# Editing a nanobody against a Corynebacterium barstar-domain protein

Target sequence: MPTSISVSRIRSLDEFYASVMAQLEPSRSAPRNLDGLADVLREFHVTRINCSSWQLSVADSERVMHVLVDERIALVITP

Starting nanobody: QVQLVESGGGLVQPGGSLRLSCAASGFTLSFLFTYWVRQPPGKGLEWVSGINHAGNVLIYADSVEGRFTIIRDNDKKMVYLQMTSLKTEDTAVYYCAKGYYDGGKIQLLYEGQGTQVTVSS

Predicted structure:
């Protein structure tokens, strides 16, 4: 079953990792890097992330977007 | 040099649908987003929607989320804006643009000449 999660006000990579894990399994420690993020997104079969207020820099956004492309995950932003 | 050409504008009744097209030519950088922005009569530009090069990152203004869908076809080098449930407030000149999405802020680098959308009874 594909999984869609919603996060908000993402201002750093660490905040994104924490917000994602909180939506999937809040009792687990958040990923500490992009490889860990990819592993968690794959484990929980995430296919879509909805985000209100995506405030990462271009550089950090590009890094996350590479992971999302590789994992075939859509990111839908409402600023 | 980058050129953007919009098409698909017209007159439509409230509640109607319309699909705008944006044809891009020239070189584009893979980190640039394609945006739809609009200028209502007598007002400044307002941001509508955006999509990244890969097509997996989608951005919508609150006022259009759920009614408009941005679509990318990289084979045809086209970006579309599928508009449904149109309101008179959607009346504007719609521009296709390319630029950055940086820290929640949109920075436009290239803009087209626009296509008129009029929603009226």
């Amino acid at each position: 079953m594909p999984t869609s999660i919603s996060v908000s006000r993402i201002r750093s990579l660490d905040e994104f990792y924490a917000s994602v894990m909180a939506q999937l399994e809040p009792s687990r420690s958040a990923p500490r890097n992009l490889d860990g993020l990819a592993d968690v997104l794959r484990e929980f079969h995430v296919t879509r992330i909805n985000c209100s207020s995506w405030q990462l820099s271009v550089a950090d956004s590009e890094r996350v977007m590479h992971v999302l492309v590789d994992e075939r995950i859509a990111l839908v932003i409402t600023p | 040099q980058v050129q953007l050409v919009e098409s698909g504008g017209g007159l439509v009744q409230p509640g109607g649908s319309l699909r705008l097209s944006c044809a891009a030519s020239g070189f584009t950088l893979s980190f640039l987003f394609t945006y739809w922005v609009r200028q209502p009569p007598g007002k400044g530009l307002e941001w509508v929607s955006g999509i990244n090069h890969a097509g997996n990152v989608l951005i919508y203004a609150d006022s259009v989320e759920g009614r408009f869908t941005i679509i990318r076809d990289n084979d045809k080098k086209m970006v579309y804006l599928q508009m449904t449930s149109l309101k008179t407030e959607d009346t504007a000149v719609y521009y296709c643009a390319k630029g950055y999405y940086d820290g929640g802020k949109i920075q436009l680098l290239y803009e087209g000449q626009g296509t008129q959308v009029t929603v009226s009874s």

The target is a barstar (barnase inhibitor) domain-containing protein from Corynebacterium. Nothing here is measured: every structure and outcome comes from a structure prediction model. Residues are numbered sequentially along each chain, without an antibody numbering scheme.

The site has three parts. A target strand, Ala74 to Thr78, forms backbone hydrogen bonds with binder Asn56, Leu58 and Tyr60, in and just after the CDR2 loop. A target helix presents Met65 to binder Phe33 and Val57. The binder's CDR3 loop meets the target from Trp54 to Val58.

Each mutant is compared with the parent sequence, meaning the best design so far, and its edits carry forward only if it does better.

## p.Leu58Tyr and p.Ile59Val

What happens when the end of CDR2 gains a ring and the next side chain is shortened?

The predicted effect is about neutral. Binder Tyr58 keeps leucine's backbone bonds to target Leu75 and Ile77 and its contact with Val76. Binder Val59 still touches target Ile77 but no longer reaches Pro79. The edits could each be neutral or could cancel out, and neither is kept.

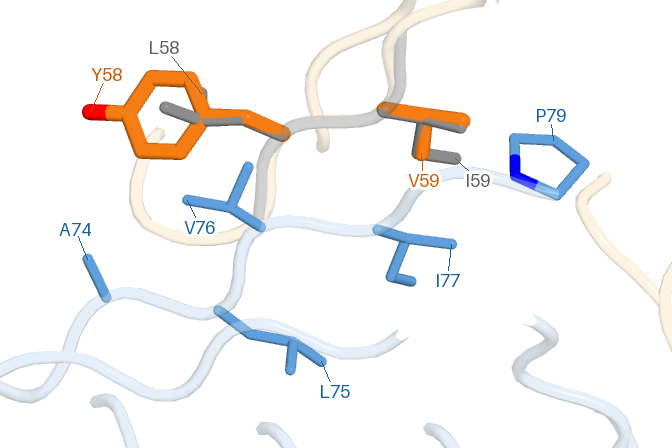
Edits p.Leu58Tyr and p.Ile59Val near target Val76, Ile77 and Pro79, with old side chains gray, new ones orange and target residues blue. Each close-up shows one of several predicted models, with close polar atoms joined by dashes; the discussion ignores those that don't recur across predictions.

## p.Leu58Trp

How does tryptophan fare at binder position 58?

This mutant underperforms in silico. Leucine lies against target Val76 within the paired strands, whereas the mutant cannot be placed with confidence. The double ring may be too bulky here.

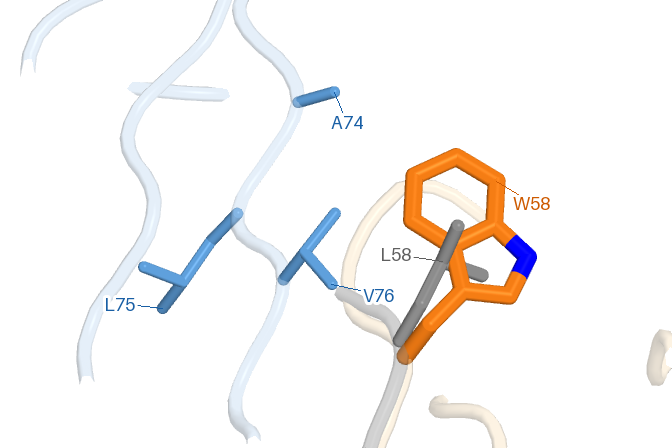
Edit p.Leu58Trp beside target Ala74, Leu75 and Val76.

## p.Asn56Trp

What if a small polar residue in CDR2 becomes a large aromatic one?

The result is a large predicted loss. Binder Asn56 hydrogen-bonds to the backbone of target Ile73 and pairs its own backbone with Leu75. No reliable complex emerges with tryptophan, which probably cannot reproduce the compact amide's bonding geometry.

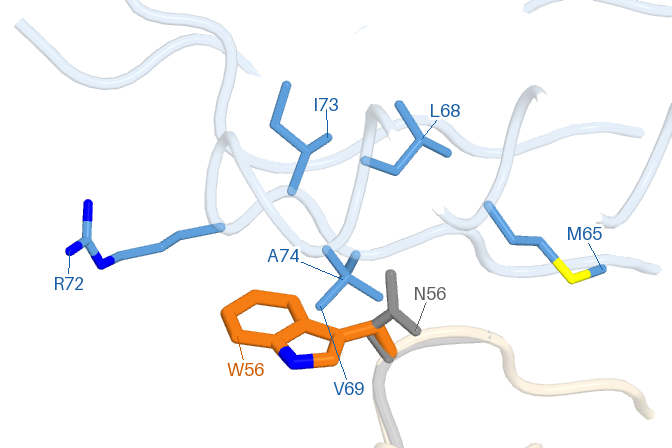
Edit p.Asn56Trp among target Met65, Leu68, Val69 and Ile73.

## p.Asn56Asp

What does aspartate do at the same position?

By the model, the mutant is far less likely to bind, and its placement is uncertain. Aspartate has asparagine's shape, but its charged side chain cannot donate a hydrogen bond. This suggests that the backbone of target Ile73 needs a donor.

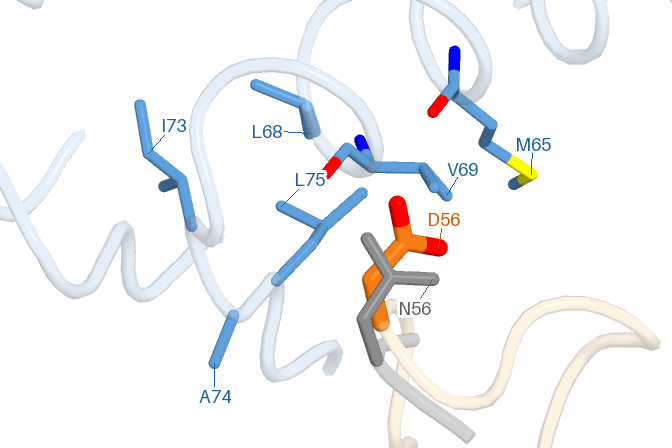
Edit p.Asn56Asp laid onto the parent sequence's pose, near target Val69, Ile73 and Leu75.

## p.Val57Ile

Does one extra carbon at position 57 of CDR2 matter?

It does: the predicted effect is negative. Binder Val57 touches target Met65 and Leu75, bridging helix and strand. Isoleucine is also hydrophobic, yet it yields no dependable arrangement, so exact shape may count here.

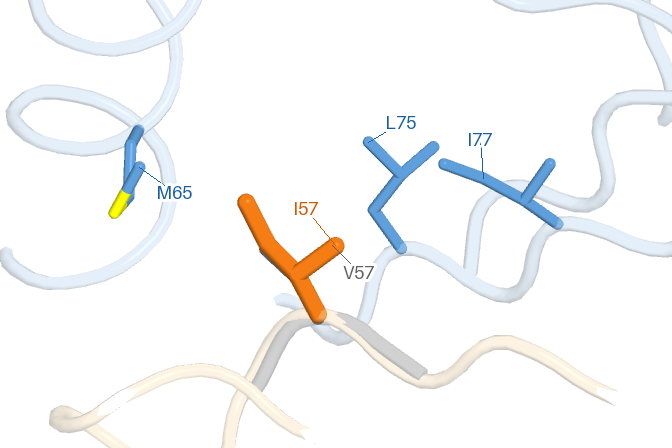
Edit p.Val57Ile with target Met65, Leu75 and Ile77.

## p.Phe33Trp

What follows from enlarging an aromatic side chain in CDR1?

The mutant is predicted to bind more weakly. Binder Phe33 rests on target Met65, and rings often pair well with methionine. Tryptophan may fit less easily, though the modelled complex is too uncertain to show why.

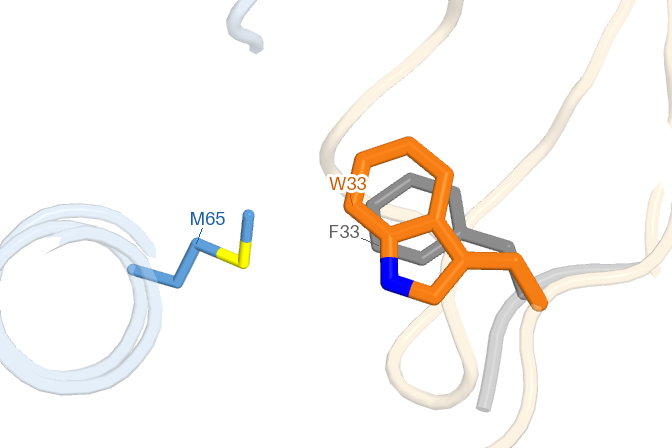
Edit p.Phe33Trp next to target Met65.

## p.Asn56Ile and p.Val57Tyr

How do isoleucine and tyrosine perform side by side in CDR2?

They underperform badly in silico. The parent sequence uses these positions to bond to the target strand and touch Met65, while the mutant has no trustworthy placement. Losing the amide and adding bulk could both contribute.

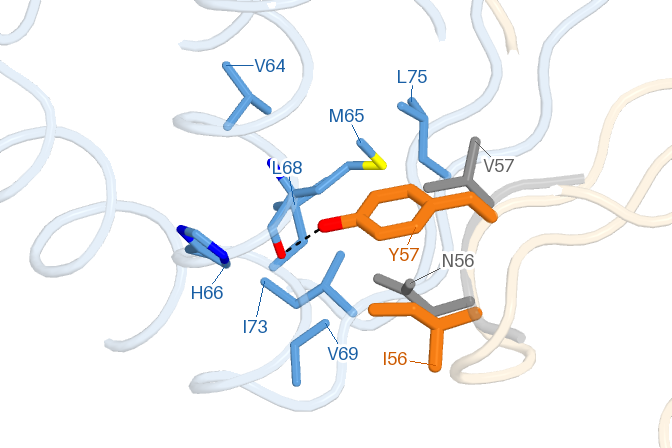
Edits p.Asn56Ile and p.Val57Tyr near target Met65, Val69, Ile73 and Leu75.

## p.Leu58Phe

What does phenylalanine do at binder position 58?

It brings a predicted gain, and this mutant becomes the parent sequence. Like leucine, Phe58 bonds through its backbone to target Leu75 and Ile77 and lies against Val76. Binder Asn56 also picks up a contact with target Val69. A single flat ring may cover Val76 better than leucine without tryptophan's bulk. The similar tyrosine appears only alongside p.Ile59Val, so its own effect is unknown.

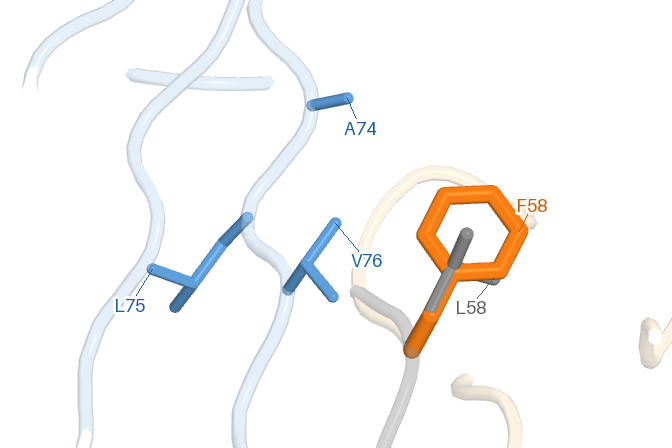
Edit p.Leu58Phe beside target Ala74, Leu75 and Val76.

## p.Gly104Glu

What if a CDR3 glycine acquires an acidic side chain?

The predicted effect is strongly negative. In the current parent sequence, binder Gly104 only grazes target Trp54 and Gln55, and with glutamate the model cannot settle on a complex. Glycine's value may lie in its small size or backbone freedom.

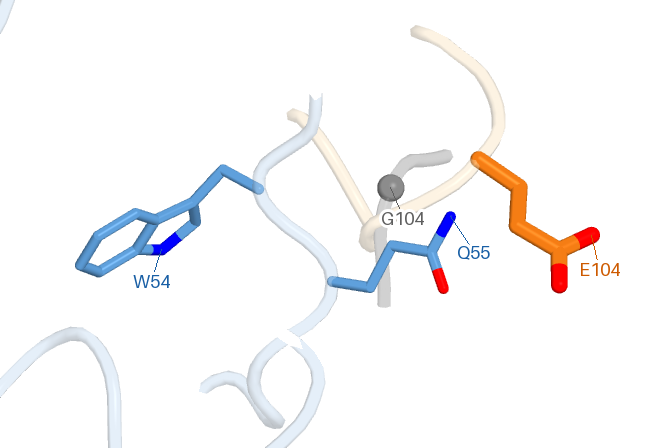
Edit p.Gly104Glu near target Trp54 and Gln55.

## p.Val57Pro

How does proline behave at binder position 57?

Binding becomes much less likely, by the model. Valine's contacts with target Met65 and Leu75 give way to an unresolved placement. Proline restricts the backbone and may distort the strand pairing on either side.

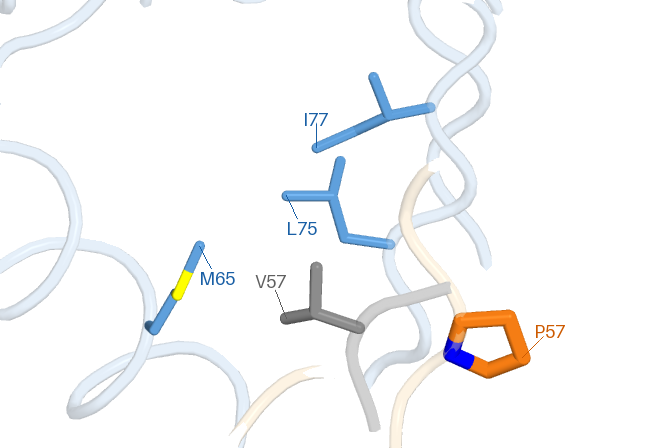
Edit p.Val57Pro overlaid on the parent sequence's pose, with target Met65, Leu75 and Ile77.

## p.Gly104Arg

What does a positive charge do at binder position 104?

It produces a predicted loss. Arginine merely brushes target Gln55, while binder Tyr101 loses contact with target Pro79 and binder Asp102 loses its hydrogen bond to target Val58. Since both charges do worse than glycine, the side chain itself may disturb the loop.

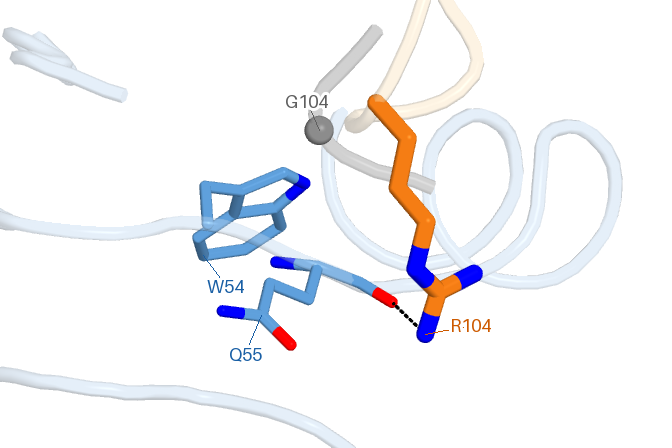
Edit p.Gly104Arg near target Trp54 and Gln55.

## p.Asn56Tyr and p.Val57Tyr

What comes of two adjacent tyrosines in CDR2?

This mutant is predicted to bind far more weakly. The original pair contacts target Met65, Val69, Ile73 and Leu75, but the tyrosines cannot be reliably located. Crowding and loss of the amide are both plausible causes, and this mutant cannot separate them.

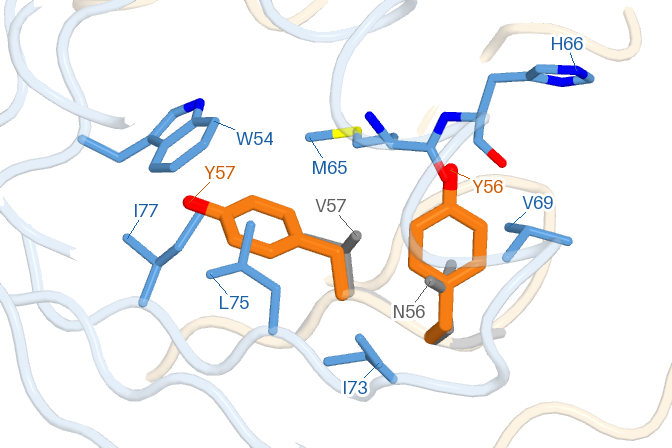
Edits p.Asn56Tyr and p.Val57Tyr laid onto the parent sequence's pose, near target Met65, Val69, Ile73 and Leu75.

## p.Val57Trp

How does tryptophan compare with valine at binder position 57?

It underperforms in silico. Trp57 keeps target Met65 and Leu75 and also reaches Trp54, Ser61 and Val64. However, binder Phe33, Asn56 and Tyr101 lose their packing against target Met65, Val69 and Pro79, respectively. The big ring seems to make its contacts at the expense of the surrounding fit.

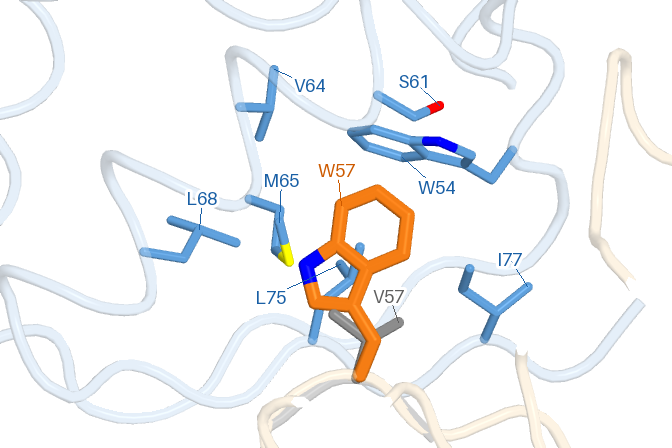
Edit p.Val57Trp among target Trp54, Ser61, Val64, Met65 and Leu75.

## p.Asp102Met

What if an acidic CDR3 residue becomes hydrophobic?

The model rates the mutant as less likely to bind. Met102 still touches target Val58 but loses aspartate's hydrogen bond to that residue's backbone. Binder Gly104 gains a backbone bond to target Trp54, apparently too little to compensate. A carboxylate probably suits the exposed backbone at the start of the target helix.

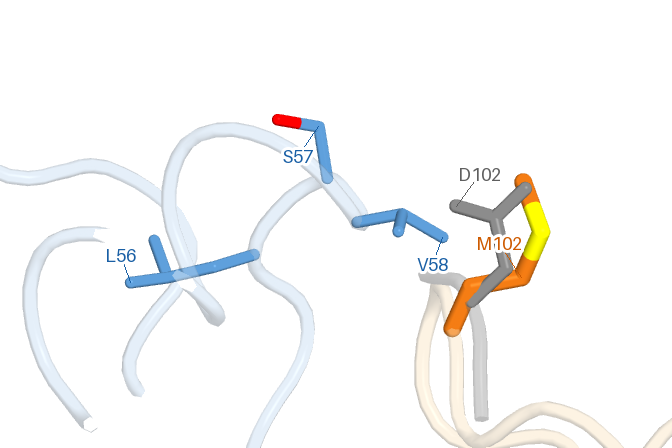
Edit p.Asp102Met beside target Leu56, Ser57 and Val58.

## p.Tyr101Phe and p.Gly103Asn

What happens when CDR3 sheds a hydroxyl and adds an amide?

The mutant is predicted to bind more tightly, and both edits enter the parent sequence. Binder Phe101 gives up tyrosine's hydrogen bond to the backbone of target Trp54 but stays against Trp54, Ile77 and Pro79. Binder Asn103 keeps the backbone pairing with target Leu56 and adds a bond to the backbone of Ser57. That bond may help, but neither edit can be credited alone.

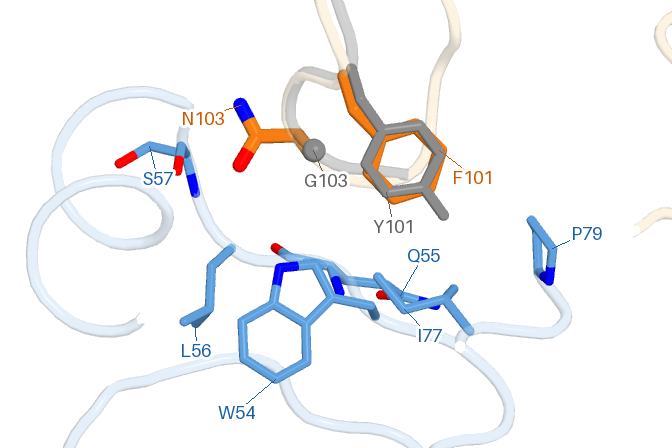
Edits p.Tyr101Phe and p.Gly103Asn with target Trp54, Leu56, Ser57, Ile77 and Pro79.

## p.Tyr100Leu

What is the effect of trading a CDR3 ring for leucine?

A large predicted gain follows, and Leu100 joins the parent sequence. Binder Tyr100 leans on target Val58, whereas leucine makes no consistent target contact. The contacts do not explain the gain, although a smaller residue might let the loop settle better.

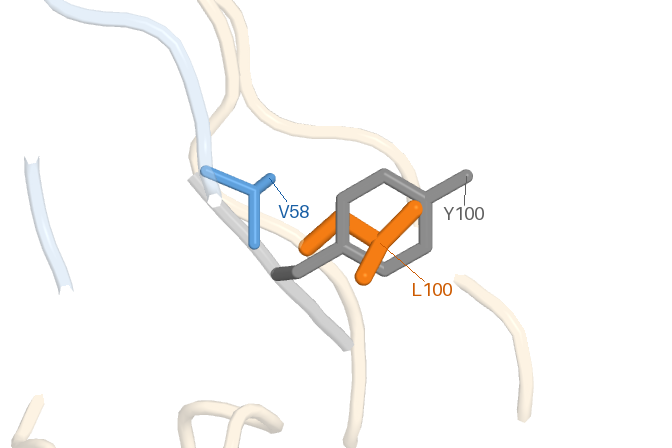
Edit p.Tyr100Leu near target Val58.

## p.Asn52Tyr

How does tyrosine fare near the start of CDR2?

Its predicted effect is negative. Binder Asn52 hardly reaches target Met65, and tyrosine does pack against it, but binder Asn56 loses its hydrogen bond to target Ile73. The new contact may nudge CDR2 away from a more valuable one.

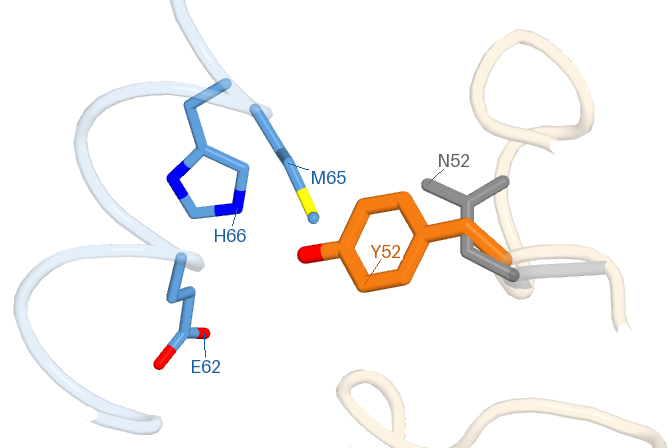
Edit p.Asn52Tyr beside target Glu62, Met65 and His66.

## The resulting design and what the target favors

The best design overall: QVQLVESGGGLVQPGGSLRLSCAASGFTLSFLFTYWVRQPPGKGLEWVSGINHAGNVFIYADSVEGRFTIIRDNDKKMVYLQMTSLKTEDTAVYYCAKGLFDNGKIQLLYEGQGTQVTVSS

It carries p.Leu58Phe, p.Tyr100Leu, p.Tyr101Phe and p.Gly103Asn. It far outperforms the starting nanobody in silico, and its interface is predicted with confidence.

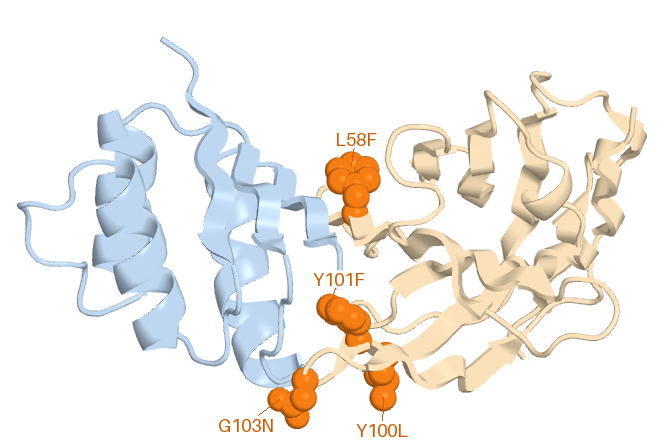
The final complex, with the target pale blue, the binder pale orange and side chains that differ from the start as orange spheres.

Along the target strand, the predictions favor backbone pairing through binder positions 56, 58 and 60. Asparagine is preferred at 56, probably as a donor to target Ile73, and phenylalanine at 58, over target Val76. Against target Met65, they favor the existing hydrophobic pair, binder Phe33 and the compact Val57. Binder Trp47 and Ile59 cover target Pro79, though neither is tested alone.

In CDR3, the favored combination is leucine at 100, a ring at 101 against target Trp54 and Ile77, aspartate at 102 and asparagine at 103 for bonds to the target backbone, and glycine at 104.

The predictions argue against replacing binder Asn56, placing proline or larger residues at 57, using tryptophan at 33 or 58, putting methionine at 102 or adding a charged side chain at 104. They also disfavor bulk that adds contacts while costing existing ones, as binder Tyr52 and Trp57 do.